Notebook on a nanobody against an HPt domain

The surface covered by the binder is a mostly helical face of an HPt domain-containing protein from Alphaproteobacteria, with a greasy strip of leucine, valine, alanine and phenylalanine bordered by arginines and small polar residues. HPt domains pass phosphoryl groups along bacterial signaling chains. The binder is a nanobody, which makes contact through three loops, CDR1, CDR2 and CDR3. Every structure here was computed, and the effect of each change was judged from a prediction model's own rating of the interface, not from a measurement. Residues are numbered sequentially along each chain.

Target sequence: MADPMLAFMSEPLVDSKRIAALQGVMKPDALHRTIDAFRTAIDDRAAEIEAAMATGQHTDAVRLSHSIKGVSVNFGASRLGAISSRMEALLNDGDIDTAATLVEGLVEISEQTAAALKQVQDELGSG
Starting design, the first reference: QVQLQESGGGLVQPGGSLRLSCAASGTEYGLLFMGWYRQAPGKERELVASILGDLSTKYAESVEGRFTISRDNVKNTLYLQMNSLKPEDTAMYYCRDEPTDSWGQGTQVTVSS

In silico complex, binder last:
Amino acid sequence: MADPMLAFMSEPLVDSKRIAALQGVMKPDALHRTIDAFRTAIDDRAAEIEAAMATGQHTDAVRLSHSIKGVSVNFGASRLGAISSRMEALLNDGDIDTAATLVEGLVEISEQTAAALKQVQDELGSG
Amino acid sequence: QVQLQESGGGLVQPGGSLRLSCAASGTEYGLLFMGWYRQAPGKERELVASILGDLSTKYAESVEGRFTISRDNVKNTLYLQMNSLKPEDTAMYYCRDEPTDSWGQGTQVTVSS
Repeated sequence: MADPMLAFMSEPLVDSKRIAALQGVMKPDALHRTIDAFRTAIDDRAAEIEAAMATGQHTDAVRLSHSIKGVSVNFGASRLGAISSRMEALLNDGDIDTAATLVEGLVEISEQTAAALKQVQDELGSG
Repeated sequence: QVQLQESGGGLVQPGGSLRLSCAASGTEYGLLFMGWYRQAPGKERELVASILGDLSTKYAESVEGRFTISRDNVKNTLYLQMNSLKPEDTAMYYCRDEPTDSWGQGTQVTVSS
């Protein structure tokens, strides 16, 4: 039986083609500010999803998961987007127990995504 | 080419409200990451509020709880709802498309003391 987290590992933490597209339209300072905003936001939203799930606030968890999924596309955060999409789908279907099993993974993938984006920023040079 | 045009400024009494609009065109990523800034006479331009998609908003401490940033992707318009206005809010207000570092020409907000 496949580990349900394995489906997400097939997606990259950061899609380099999407980052290159952002570089094509953003000045270095703007790209740094934009990535910083996203890194901070996903850390905060993942913590809020964890809290919402722990307190039975599933409508909030759906909304937050949907928002992470939608914005992640712009940054090539494909793994975070995939687990957030799955969380949203499970909660909308009323499968709270399975959704709860993903919370730790979502928090971990959010942290890994933020770290991977920090490395992207460092590799863009003196920005 | 990104073009931004602010509107909705004016003269208002303390405690009053205004809603600023920023009509955008030419945005590559829509209204993904937008900001409102202000500049009072003799002061540096400062961030008032920013919005990242439907994921995050951020406010300057001086306006938190009184101002609300929002966007309408259908109309491609950014908004700033300003409530409980104070004389210290008097400034030229600018919208900014953060990814392209593009600015509008600004709209004046004046709060009489």

In the starting model, CDR1 placed Tyr29 against target Leu22 and Val25, Leu32 against Asn74, and Phe33 against Arg33, Thr34 and Ala37. In CDR2, Leu52 lay on Ala37, Phe38 and Val71. Asp54 hydrogen-bonded to Ser67 through both backbone and side chain. Leu55 filled a pocket of Phe38, Ala41, Arg45, Ser67, Ile68 and Val71, and its backbone hydrogen-bonded to Arg45. In CDR3, Glu98 formed a salt bridge and a backbone hydrogen bond with target Arg33, Pro99 touched Met26, and binder Arg96 sat near Arg33, a like charge.

Trial 1 combined L32R/F33A/P99T. The old side chains touched Asn74 (Leu32), Arg33, Thr34 and Ala37 (Phe33), and Met26 (Pro99). The set was strongly disfavored by the calculation, and the reference stayed. The model gave no placement firm enough to read new contacts from. Alanine at 33 gives up most of a large greasy side chain, a likely part of the loss, but the three changes cannot be separated.

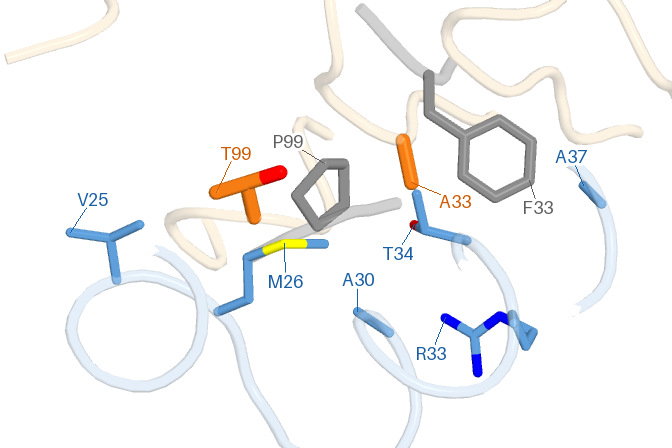
Close-up of F33A and P99T, old side chains gray, new ones orange and target residues blue, including Met26, Arg33, Thr34 and Ala37. The close-ups each come from a single predicted structure, whose polar contacts are dashed; the text goes by what most predictions agree on, which may be fewer bonds.

Trial 2 paired F33Y/G53R. Phe33 lay on Arg33, Thr34 and Ala37; Gly53, in CDR2, only grazed Val71. The calculation favored the pair, which became the new reference. Tyr33 kept Thr34 and Ala37, while the Arg53 side chain hydrogen-bonded to the backbone of Gly70 and lay against Gly70 and Val71. The added reach and polarity of arginine probably helped, though the share of each change is unknown.

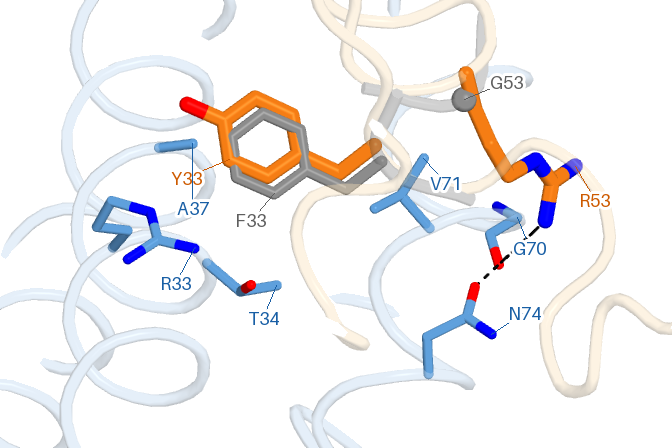
Close-up of F33Y and G53R, with target Thr34, Ala37, Gly70 and Val71 among the residues drawn.

Trial 3 tested Y29W/K58M/P99S. In the reference, Tyr29 touched Leu22, Val25 and Met26, Lys58 brushed Thr40, and Pro99 met Met26. Together they were heavily disfavored, so the reference was kept. No reliable pose came back, and the contacts cannot say which change did the harm.

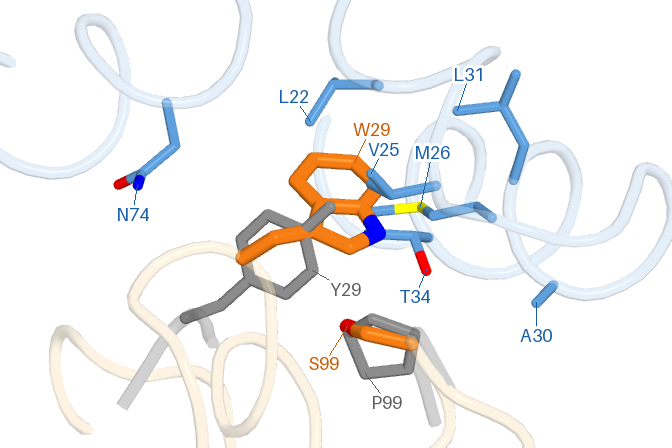
Close-up of Y29W and P99S laid onto the earlier design's pose, with target Leu22, Val25 and Met26 among the residues drawn.

Trial 4 made E28D/R53Y/P99V. Glu28 had slight contact with Val25, Arg53 held the Gly70 backbone and touched Val71, and Pro99 touched Met26. Again the verdict was strongly disfavored, with no change of reference. Tyr53 still lay on Gly70 and Val71 but without the hydrogen bond, and Val99 still reached Met26. Asp28 had no steady contact. Elsewhere, Leu32 gained Phe75 and Asp101 a salt bridge with Lys27, while Tyr29 lost Met26, Leu55 lost Phe38, and Glu98 lost its backbone bond to Arg33. The lost hydrogen bonds may outweigh the gains.

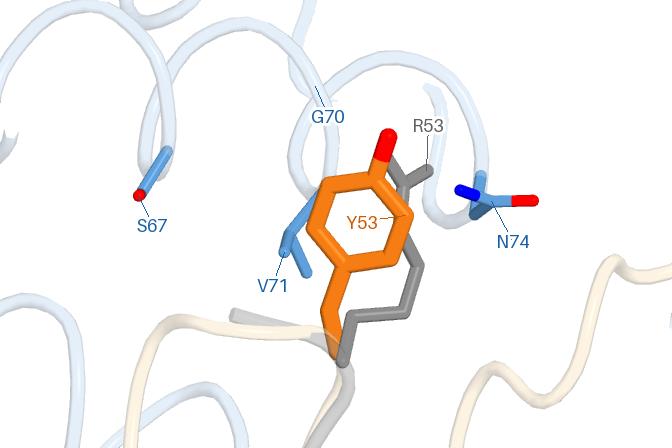
Close-up of R53Y, with target Ser67, Gly70, Val71 and Asn74 drawn.

Trial 5 isolated P99V, again replacing the proline that touched Met26. By itself the change was disfavored, plainly but less severely than the trial 4 set, and the reference stood. Val99 kept Met26, yet Tyr29 lost its own contact there. Valine is greasy too, so lost greasiness is an unlikely cause; proline's stiffer backbone may matter.

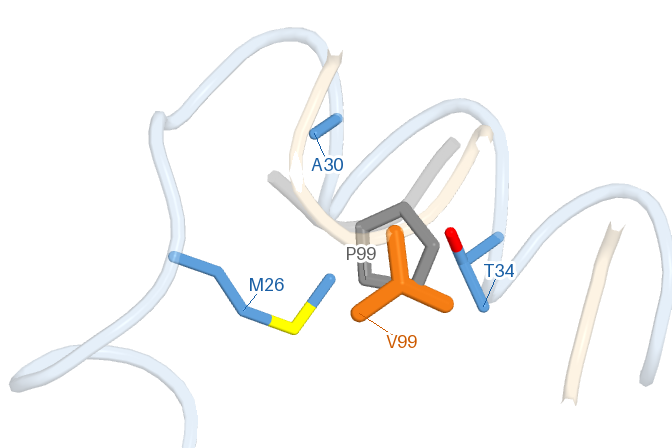
Close-up of P99V, with target Met26, Ala30 and Thr34 drawn.

Trial 6 was L52Y alone. Leu52 lay on Ala37, Phe38 and Val71, in the middle of the greasy strip. The calculation strongly disfavored tyrosine, and the reference did not move. The pose was too uncertain to read. A bulkier, partly polar ring probably fits poorly where leucine was already enclosed by greasy neighbors.

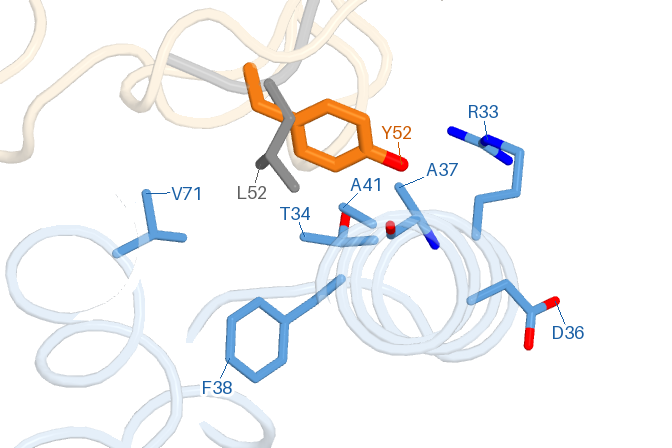
Close-up of L52Y laid onto the earlier design's pose, with target Ala37, Phe38 and Val71 among the residues drawn.

Trial 7 joined Y33Q/P99L. Tyr33 covered Thr34 and Ala37, and Pro99 touched Met26. Strongly disfavored, the pair left the reference as it was, and no dependable contacts were returned. Glutamine lacks an aromatic ring to cover Ala37, which may explain part of the drop, but P99L came with it.

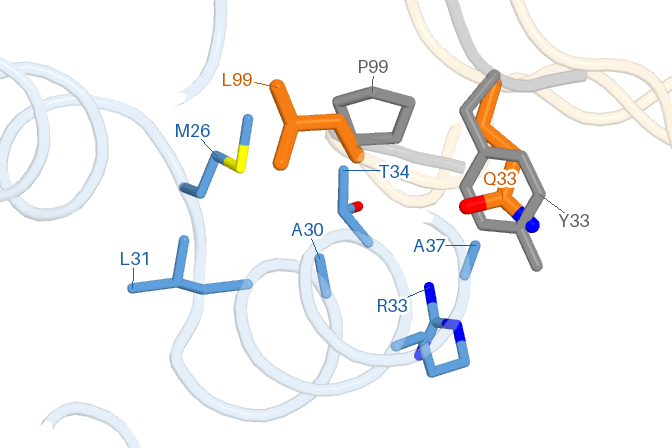
Close-up of Y33Q and P99L laid onto the earlier design's pose, with target Met26, Thr34 and Ala37 among the residues drawn.

Trial 8 changed only Y29M, at the position touching Leu22, Val25 and Met26. The result was neither favored nor disfavored, and the reference was retained. Met29 kept Met26 but lost Leu22 and Val25. Its flexible, greasy side chain may roughly make up for the narrower contact.

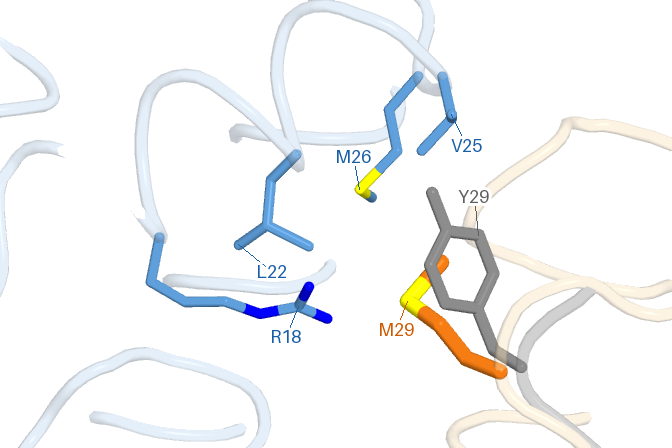
Close-up of Y29M, with target Arg18, Leu22, Val25 and Met26 drawn.

Trial 9 made Y29F/R53Y. Tyr29 touched Leu22, Val25 and Met26; Arg53 held the Gly70 backbone and lay on Val71. The calculation disfavored the pair, and the reference continued. Phe29 kept all three of its contacts. Tyr53 kept Gly70 and Val71 but not the hydrogen bond, while Asp54 lost some contact with Ser67 and Leu55 lost Phe38. The losses lie in CDR2, which suggests, without proving, that R53Y was the costlier change.

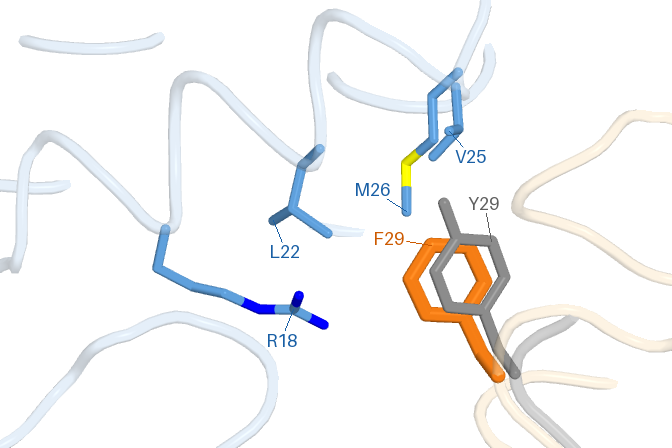
Close-up of Y29F, with target Arg18, Leu22, Val25 and Met26 drawn.

Trial 10 put tryptophan at the same CDR2 position, R53W, replacing the arginine bonded to the Gly70 backbone. This single change was strongly disfavored, leaving the reference in place. No trustworthy pose emerged. Tryptophan is large and lacks arginine's charge, so it probably cannot stand in for it here.

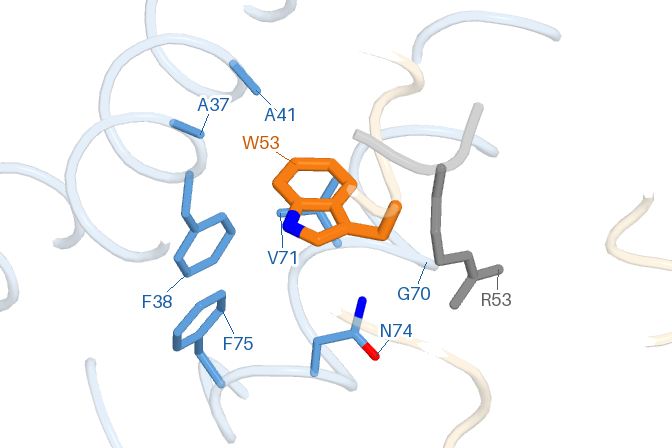
Close-up of R53W, with target Gly70, Val71 and Asn74 among the residues drawn.

Trial 11 combined Y33R/S56L/R96L. Tyr33 lay on Thr34 and Ala37, Ser56 on Ala41, and Arg96 sat near the like-charged Arg33. The calculation came down strongly against the set, and the reference held. Contacts could not be read. Y33R brings another positive charge near target Arg33, a plausible cost, whereas R96L removes one; the trial does not divide the blame.

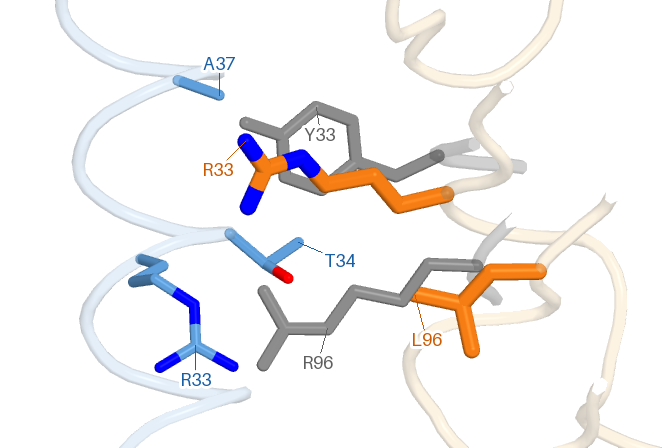
Close-up of Y33R and R96L, with target Arg33, Thr34 and Ala37 drawn.

Trial 12 was Y33G alone, stripping away the ring on Thr34 and Ala37. It was strongly disfavored, and the reference remained. The model settled on no clear pose. Glycine has no side chain to cover those residues, the likely reason.

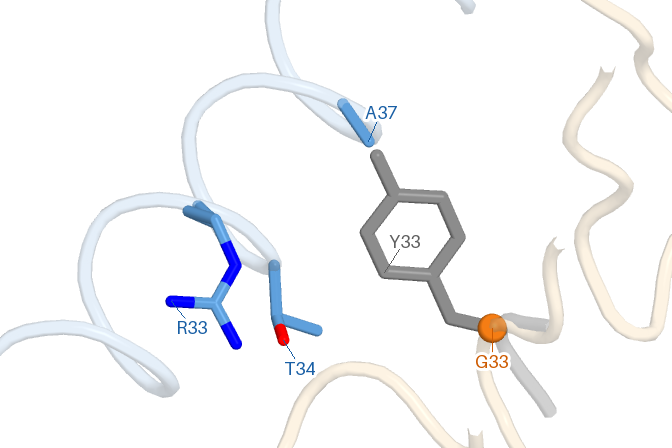
Close-up of Y33G laid onto the earlier design's pose, with target Arg33, Thr34 and Ala37 drawn.

Trial 13 changed E28I, where Glu28 made only slight contact with Val25. The calculation favored it, and E28I joined the reference. Ile28 now lay firmly against Val25. A greasy side chain probably suits that neighbor better than a charged one.

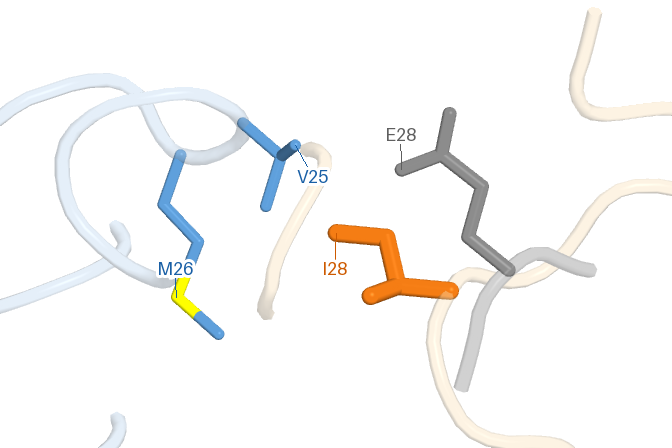
Close-up of E28I, with target Val25 and Met26 drawn.

Trial 14 tried Y29F/R53P. In the new reference, Tyr29 touched Leu22, and Arg53 hydrogen-bonded to both the Gly70 backbone and Asn74 while lying on Val71. The pair was strongly disfavored and the reference kept. No firm pose was found. Proline cannot replace arginine's long, charged side chain, probably a large part of the loss, though Y29F was also present.

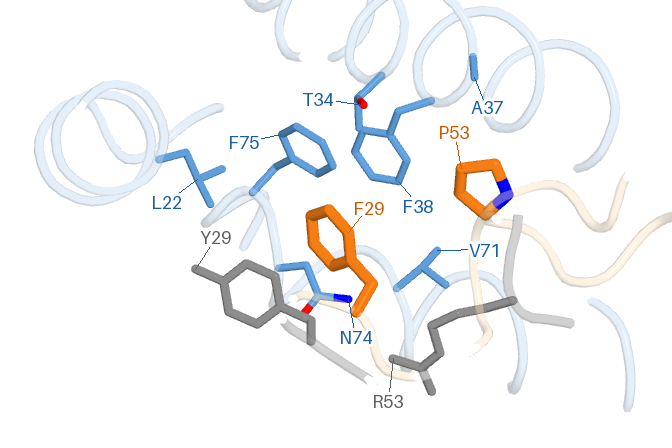
Close-up of Y29F and R53P, with target Leu22, Val71 and Asn74 among the residues drawn.

Trial 15 repeated Y33G, now with Ile28 in the reference; Tyr33 still covered Thr34 and Ala37. Once more the change was strongly disfavored, and the reference was unaltered. The pose was again unreadable, consistent with a need for a side chain at 33 that Ile28 does not relieve.

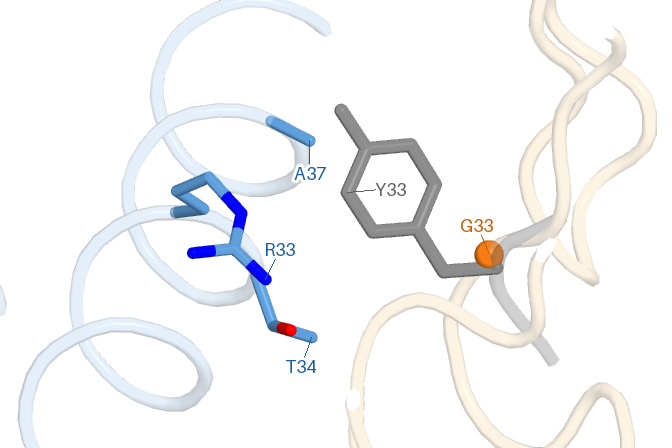
Close-up of Y33G laid onto the earlier design's pose, with target Arg33, Thr34 and Ala37 drawn.

Trial 16 made L55S/S56V/P99Y. Leu55 filled the pocket from Phe38 to Val71, Ser56 skimmed Ala41 and Arg45, and Pro99 touched Met26. The calculation strongly disfavored the combination, so the reference stayed. No contacts could be trusted. Small, polar serine would leave much of the greasy pocket empty, a likely but not isolated cause.

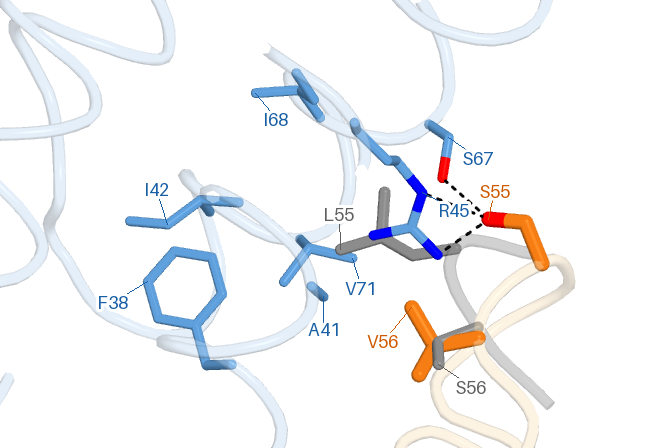
Close-up of L55S and S56V, with target Phe38, Ala41, Arg45, Ser67, Ile68 and Val71 among the residues drawn.

Trial 17 made Y29F/S56A/T100S. Tyr29 touched Leu22, Ser56 only skimmed Ala41 and Arg45, and Thr100 had no steady contact. The set was favored and became the reference. Phe29 reached Leu22, Val25 and Met26, while positions 56 and 100 behaved as before. Asp101, itself unchanged, gained a salt bridge with Arg33. Phenylalanine's greasier ring suits its neighbors, but the three changes were not tested apart.

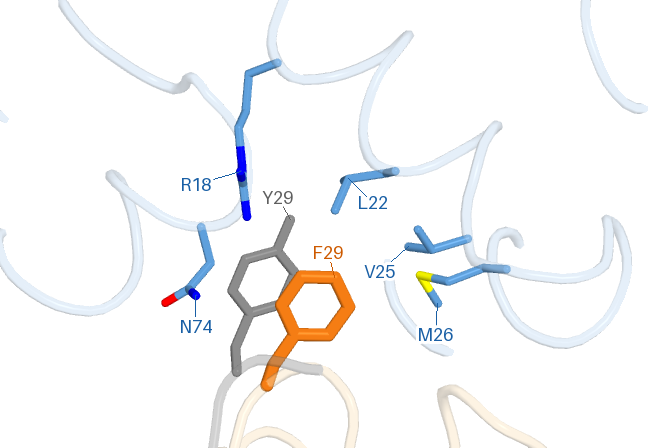
Close-up of Y29F, with target Leu22, Val25 and Met26 among the residues drawn.

The last reference is the overall best, strongly favored over the starting design. It carries E28I/Y29F/F33Y/G53R/S56A/T100S.

Final design: QVQLQESGGGLVQPGGSLRLSCAASGTIFGLLYMGWYRQAPGKERELVASILRDLATKYAESVEGRFTISRDNVKNTLYLQMNSLKPEDTAMYYCRDEPSDSWGQGTQVTVSS

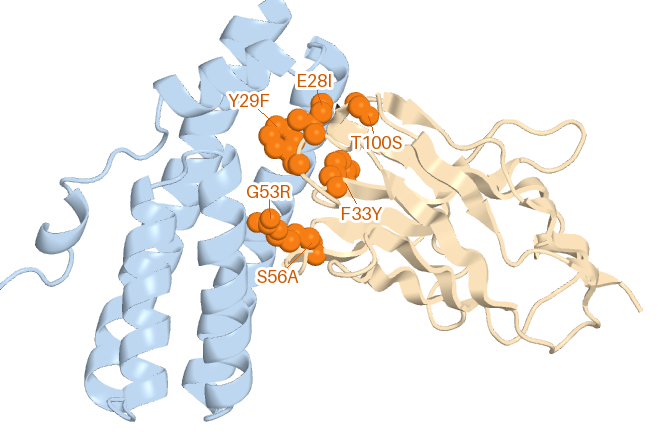
The whole final complex, target pale blue and binder pale orange, with the side chains that differ from the start as orange spheres.

What the predictions favor against this target is a greasy core with polar anchors around it. Near Leu22, Val25 and Met26, position 28 favors isoleucine over glutamate, and position 29 accepts a greasy side chain: methionine matched tyrosine, and phenylalanine sat in the best design, though never tested alone. Position 33 wants an aromatic ring over Thr34 and Ala37; glycine failed twice by itself in the calculation, and alanine, glutamine and arginine fared badly in company. Leucine is the side chain to keep at 52, where tyrosine alone was strongly disfavored, and probably at 55, where serine was tried only with other changes.

At 53, a long, positively charged side chain that can hydrogen-bond to the Gly70 backbone and Asn74 looks best; tryptophan alone was strongly disfavored, and tyrosine and proline did poorly in combinations. Asp54, never varied, bonds to Ser67, and Glu98, also never varied, pairs with Arg33, so both are sensible to keep. Pro99 is best left alone: valine by itself was disfavored, and every other replacement sat in a disfavored set. The patterns to avoid are an emptied position 33, bulk at 52, and loss of the arginine at 53. Whether any of these designs binds in reality remains unknown.